User: The target is small ribosomal subunit protein bS20 from the PVC group.

Target sequence: MPNLKGAKKRMRSSLRKREQNKGVSSKVKTLRREAMETLESGTDEKRDEVYRAYCSALDRAAKKGVIKKNTASRRKRRMAERIRRVGA

Starting nanobody, numbered sequentially along the chain: QVQLQESGGGLVQPGGSLRLSCAASGSISSRYFLGWYRQAPGKQREQVATITGGGRTNYADSVKGRFTISRDNAKNTVYLQMNSLKPEDTAVYYCNALRYRYDDSDDESWGQGTQVTVSS

Expert: All structures and binding outcomes discussed here are computer predictions, with no measurements behind them.

User: Binder Asp106, in CDR3, forms a salt bridge with target Arg82. Does D106F favour binding or disfavour it?

Expert: It strongly disfavours predicted binding. The candidate has no dependable bound arrangement, so its new contacts are unknown. The likely cost is losing the negative charge paired with that arginine.

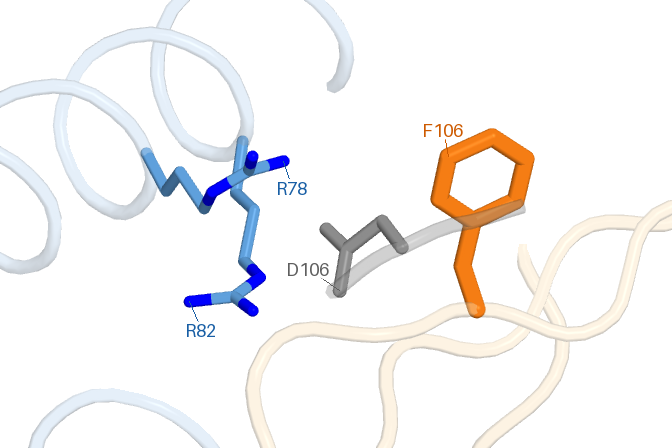
D106F near target Arg78 and Arg82, with the old side chain gray, the new one orange and target residues blue. The close-ups each come from a single predicted structure, whose polar contacts are dashed; the text goes by what most predictions agree on, which may be fewer bonds.

User: Binder Asn96, in CDR3, hydrogen-bonds to target Arg85. I'm deciding whether to order N96F. Does it bind better or worse than the parent sequence?

Expert: Far worse; predicted binding drops, and the complex cannot be modelled reliably. Phenylalanine cannot supply that hydrogen bond, and its ring may crowd the site.

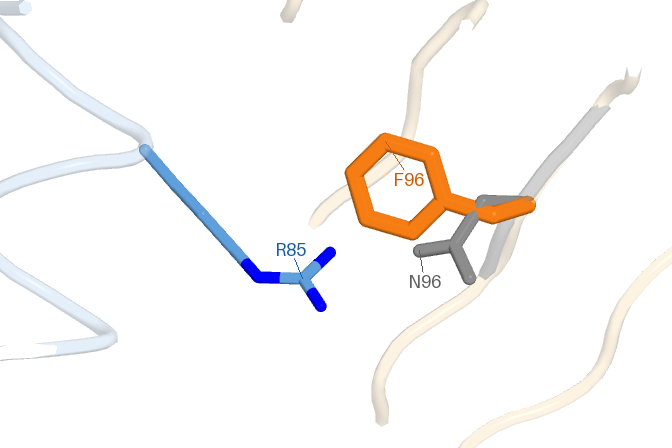
N96F laid onto the parent's pose, beside target Arg85.

User: In CDR3, binder Asp104 forms salt bridges with target Arg32, Arg75 and Arg82. It also rests against target Arg78, hydrogen-bonding to it through its own backbone. Would D104S hurt the binder's grip?

Expert: Yes, it is expected to weaken binding. The candidate's placement is uncertain, but neutral serine is presumably a poor substitute for an acid among arginines.

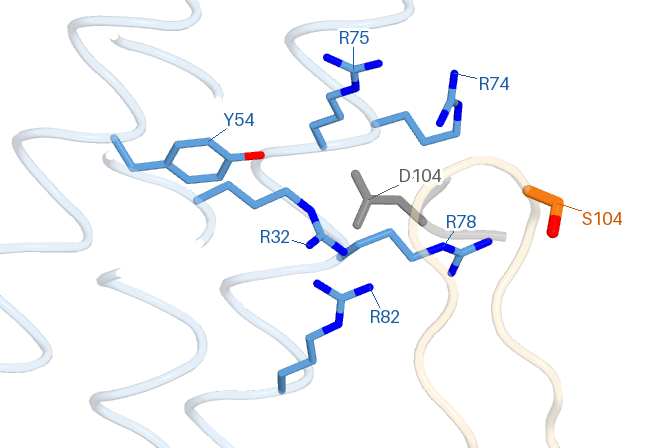
D104S laid onto the parent's pose, with target Arg32, Tyr54, Arg74, Arg75, Arg78 and Arg82.

User: Binder Tyr100, in CDR3, lies against target Met36, Leu39 and Arg82. State whether Y100F is favourable or unfavourable for binding.

Expert: Favourable in the prediction, so Y100F joins the parent sequence. The ring now meets target Leu39, Arg82 and Val86, a largely nonpolar patch that may suit it better without the hydroxyl. Elsewhere, binder Gln47 and Thr50 lose hydrogen bonds to the backbone of target Arg85. Binder Gly54 gains one to the backbone of target Glu40, and binder Thr52 switches from that glutamate's side chain to its backbone.

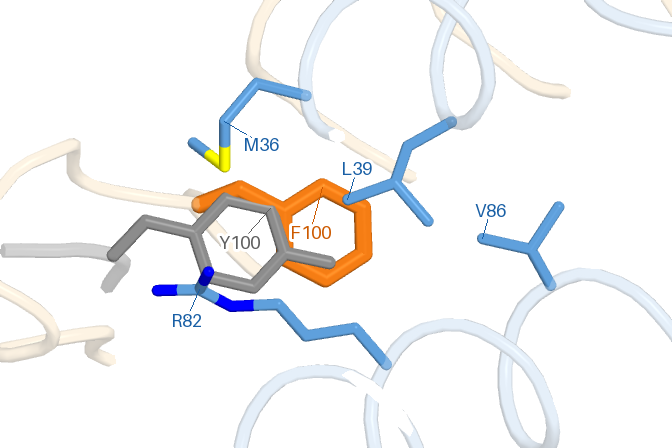
Y100F with target Met36, Leu39, Arg82 and Val86.

User: The backbone of binder Arg101, in CDR3, hydrogen-bonds to target Arg82. Is binding enhanced by R101G?

Expert: No, computed binding is greatly diminished. Glycine keeps the backbone bond, but binder Asp104 loses its salt bridge to target Arg82. Added flexibility may unsettle the loop that positions this acid.

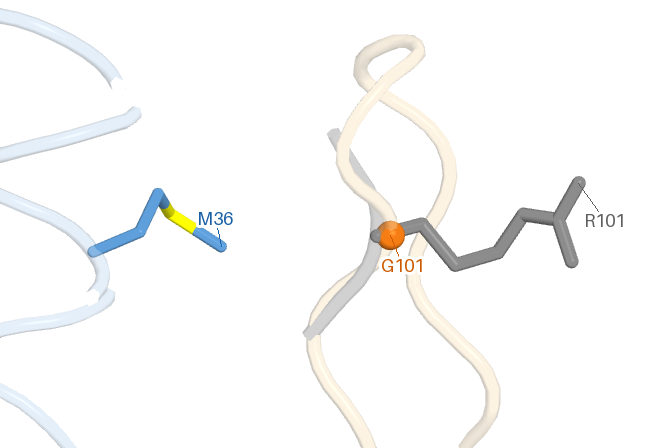
R101G beside target Met36.

User: Binder Tyr102, in CDR3, touches target Arg32 and Arg33, and its backbone hydrogen-bonds to the former. Does Y102F favour binding or disfavour it?

Expert: It favours predicted binding and is carried into the parent sequence. Phenylalanine contacts a broader stretch of target helix: Lys29, Arg32, Arg33 and Met36. Packing against methionine and the hydrocarbon stems of the basic residues apparently outweighs a lost salt bridge between binder Asp104 and target Arg32.

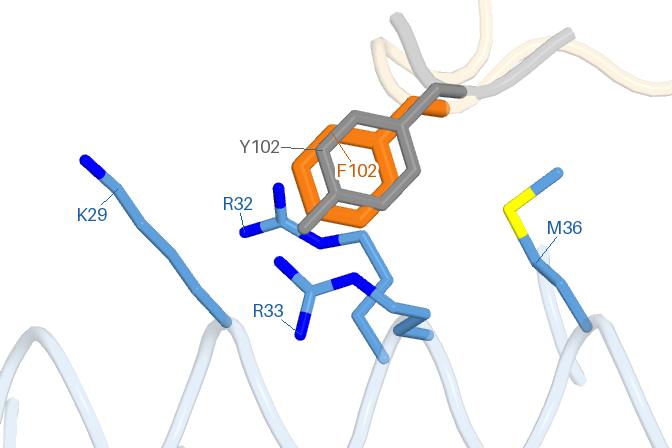
Y102F with target Lys29, Arg32, Arg33 and Met36.

User: Binder Asp106 still pairs with target Arg82. If I order D106L, should it bind better or worse than the parent sequence?

Expert: Much worse; modelled binding drops, and no trustworthy complex emerges. Leucine fares like phenylalanine here, suggesting that hydrophobic bulk cannot replace the charge.

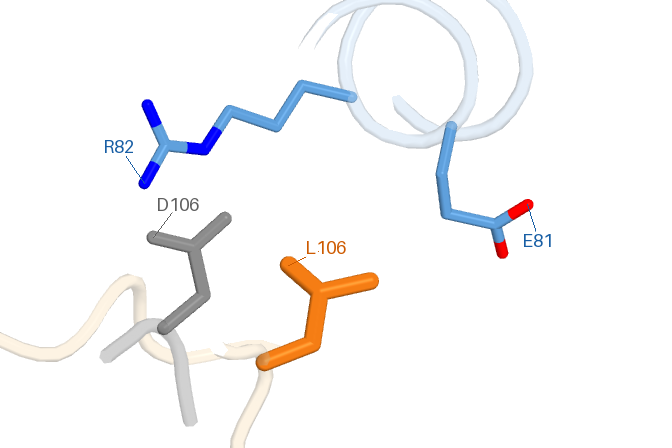
D106L near target Glu81 and Arg82.

User: Binder Asp103, in CDR3, only grazes target Arg75. Would D103Q hurt the binder's grip?

Expert: Yes, it is predicted to weaken binding. The glutamine's backbone hydrogen-bonds to target Arg82, but binder Asp104 loses its salt bridge to that arginine, and binder Phe102 loses contact with target Lys29 and Met36. The original aspartate may matter mostly for the shape of the loop.

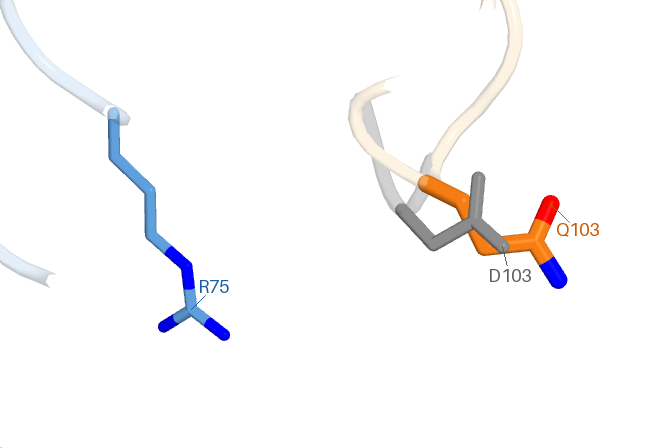
D103Q beside target Arg75.

User: Binder Asp104 now has salt bridges to target Arg75 and Arg82 and leans on target Arg78. State whether D104S is favourable or unfavourable in this parent sequence.

Expert: Unfavourable, as computed. The serine's backbone hydrogen-bonds to target Arg78, and binder Asp103 and Asp106 gain salt bridges to target Arg32 and Arg78 respectively, while binder Phe102 leaves target Lys29. The new pairings apparently do not make up for those removed.

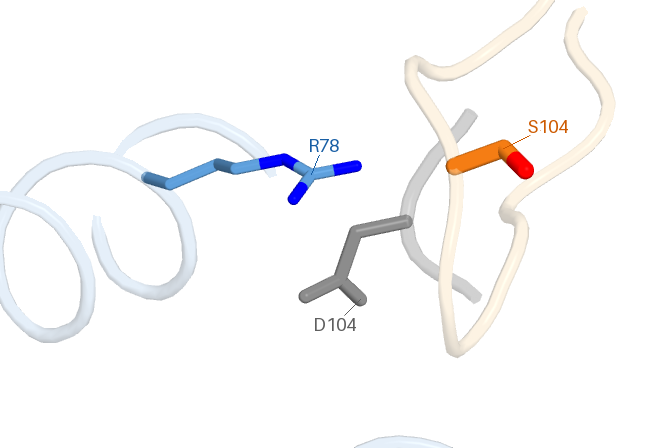
D104S near target Arg78, with the parent binder laid onto the new pose.

User: Binder Arg56, in CDR2, hydrogen-bonds to the backbone of target Gly42 and sits near the like charge of target Arg47. Is binding enhanced by R56K?

Expert: Yes, predicted binding is enhanced, and the parent sequence takes on R56K. Lysine keeps both the hydrogen bond and the positive neighbour, so the contacts do not explain the gain.

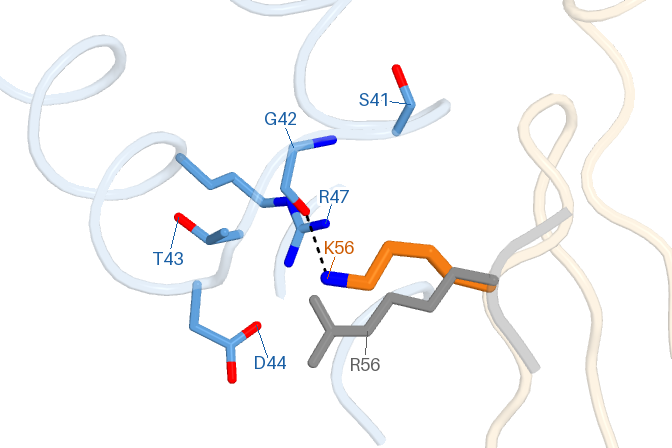
R56K with target Ser41, Gly42, Thr43, Asp44 and Arg47.

User: Binder Phe102 lies along target Lys29, Arg32, Arg33 and Met36. Does F102I favour binding or disfavour it?

Expert: It disfavours modelled binding. Isoleucine reaches only target Arg32, probably because a short, branched chain cannot cover what a flat ring does. Framework residue Gln47 of the binder also loses its hydrogen bond and packing with target Ala88.

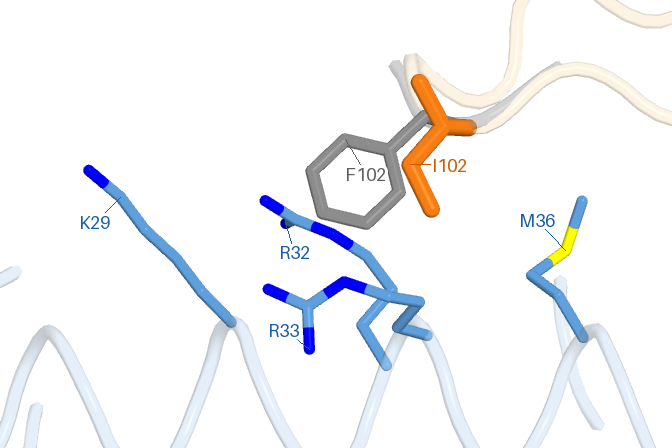
F102I with target Lys29, Arg32, Arg33 and Met36.

User: F102Y would return tyrosine to that same patch. Before I order it, does it bind better or worse than the parent sequence?

Expert: Worse; expected binding drops. Tyrosine engages only target Arg32, through packing and a backbone hydrogen bond. Binder Asp104 regains its salt bridge to that arginine, while binder Gln47 stops resting against target Ala88. The hydroxyl seems to keep the ring from settling across the patch.

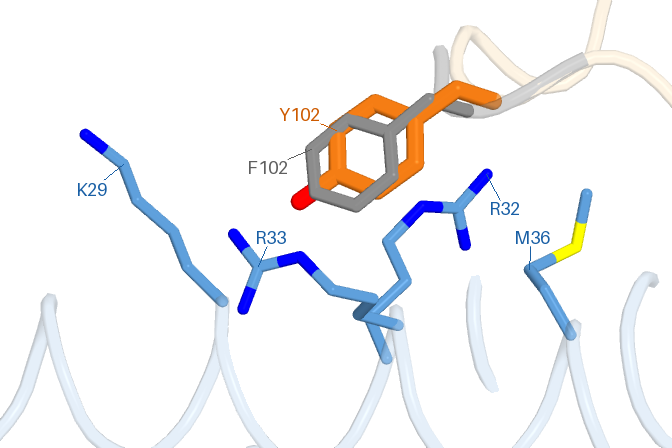
F102Y with target Lys29, Arg32, Arg33 and Met36.

User: With R56K in place, binder Asp104 pairs with target Arg75 and Arg82, and meets target Arg78 through packing and a backbone hydrogen bond. Would D104S hurt the grip here?

Expert: Yes, it is predicted to weaken binding severely. Serine merely brushes target Arg82, although binder Asp103 gains a salt bridge to target Arg32. This replacement loses in each parent sequence tested, which suggests the acid is needed at this exact position.

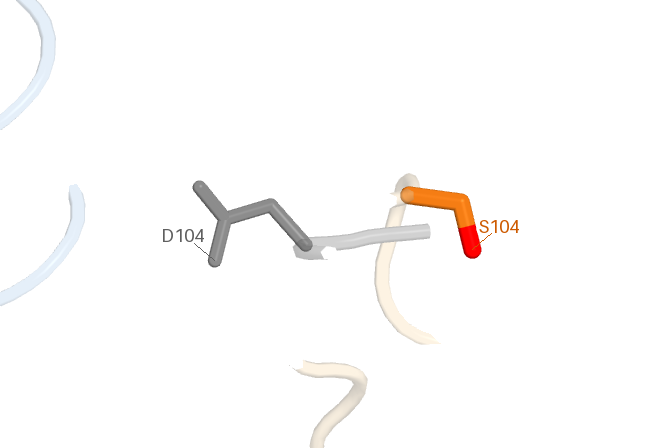
D104S, with the parent binder laid onto the new pose and no target residue close enough to draw.

User: Binder Lys56 hydrogen-bonds to the backbone of target Gly42, near target Arg47. State whether K56S is favourable or unfavourable.

Expert: Neither; it looks neutral in the prediction, and lysine stays. Serine makes no lasting target contact. Losing the hydrogen bond may be offset by relief from charge repulsion.

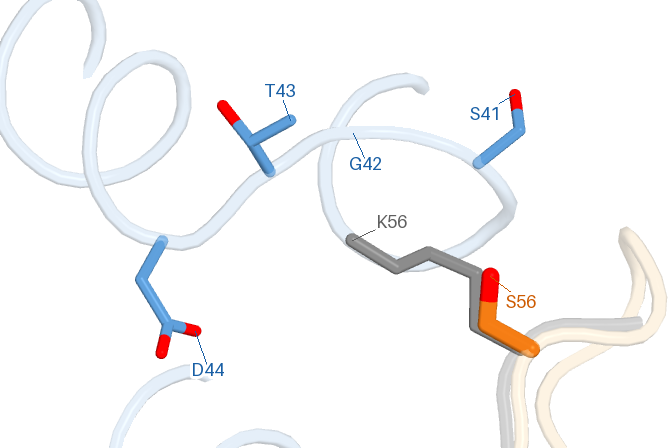
K56S with target Ser41, Gly42, Thr43 and Asp44.

User: Binder Gly53, in CDR2, has only glancing contact with target Glu40. Is binding enhanced by G53Y?

Expert: No, modelled binding is sharply diminished. Tyrosine rests against target Glu40, but binder Thr52 and Gly54 lose their hydrogen bonds to that residue's backbone, and binder Gln47 loses its bond to target Ala88. The bulky ring probably prevents CDR2 from approaching closely.

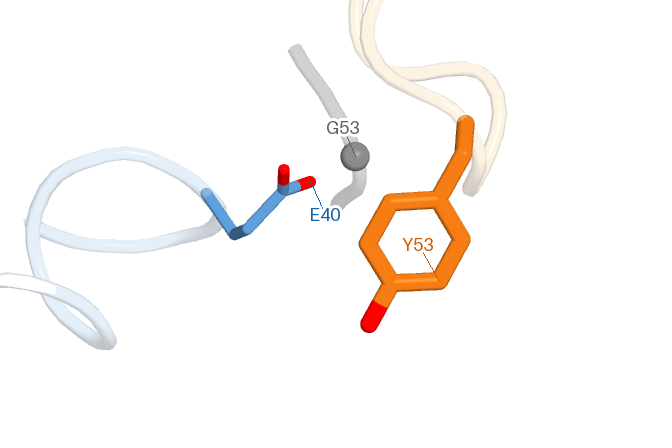
G53Y beside target Glu40.

User: Binder Phe102 still covers target Lys29, Arg32, Arg33 and Met36. Does F102D favour binding or disfavour it?

Expert: It heavily disfavours computed binding. Aspartate makes just a backbone hydrogen bond to target Arg32, and binder Asp104 loses its packing with target Arg78 and its salt bridge to target Arg82. Despite its positive charges, this patch appears to reward a nonpolar ring over an acid.

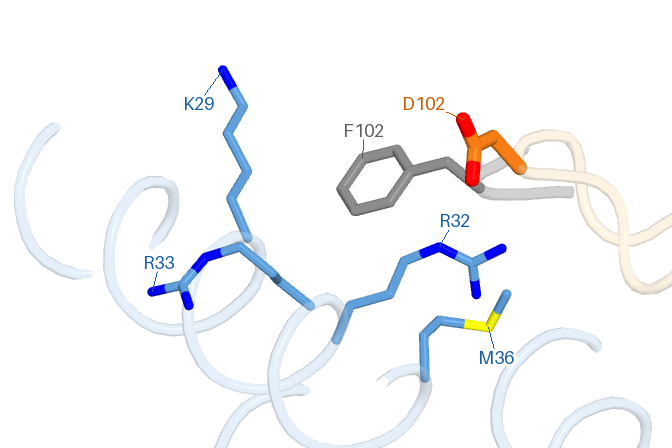
F102D with target Lys29, Arg32, Arg33 and Met36.

User: Binder Gly54, in CDR2, shares a backbone-to-backbone hydrogen bond with target Glu40. I'm considering ordering G54F. Does it bind better or worse than the parent sequence?

Expert: Worse; predicted binding drops. The ring touches target Glu40, but the hydrogen bond is gone. Glycine may allow a backbone shape that phenylalanine cannot easily adopt.

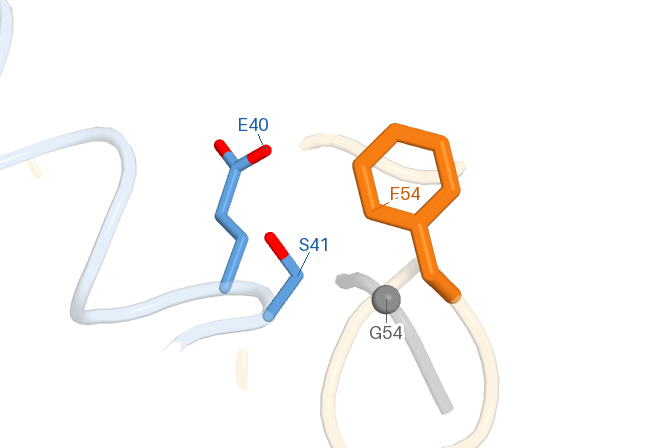
G54F near target Glu40 and Ser41.

User: Which candidate is best overall, and what does this target want from a binder?

Expert: The best is Y100F+Y102F+R56K, which has a confidently modelled interface and is predicted to bind far better than the starting nanobody.

Its sequence: QVQLQESGGGLVQPGGSLRLSCAASGSISSRYFLGWYRQAPGKQREQVATITGGGKTNYADSVKGRFTISRDNAKNTVYLQMNSLKPEDTAVYYCNALRFRFDDSDDESWGQGTQVTVSS

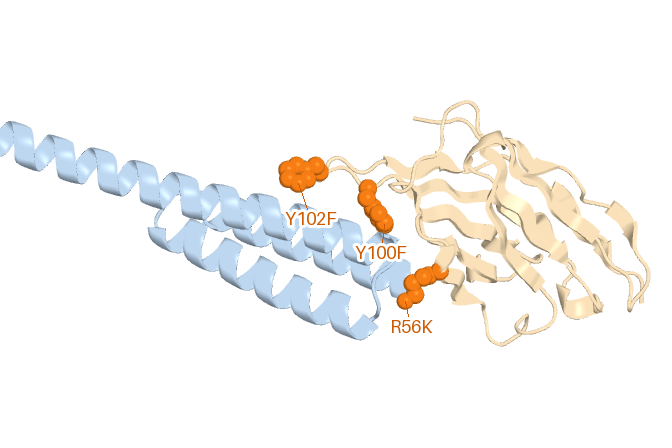
The whole final complex, with the target pale blue, the binder pale orange and the side chains that differ from the start as orange spheres.

The predictions favour a CDR3 that combines well-placed acids with nonpolar rings. Binder Asp104 should pair with target Arg75 and Arg82, and binder Asp106 with target Arg82. Phenylalanine is preferred to tyrosine at binder position 100, against target Leu39, Arg82 and Val86, and at binder position 102, across target Lys29, Arg32, Arg33 and Met36.

They also favour keeping binder Asn96, which surrounds target Arg85 together with binder Phe33, Tyr37, Leu98 and Glu108, though those neighbours are untested. In CDR2, glycines at binder positions 53 and 54 suit a close approach to target Glu40. At binder position 56, lysine is preferred to arginine, and serine does about as well as lysine.

The replacements to avoid, by these predictions, are aromatic bulk at binder positions 53, 54 and 96, removal of the acids at 104 and 106, and isoleucine or aspartate at 102. Binder Arg101 and Asp103 are also best kept: their side chains contribute little direct contact, yet the replacements tried at each cost binder Asp104 its salt bridge to target Arg82.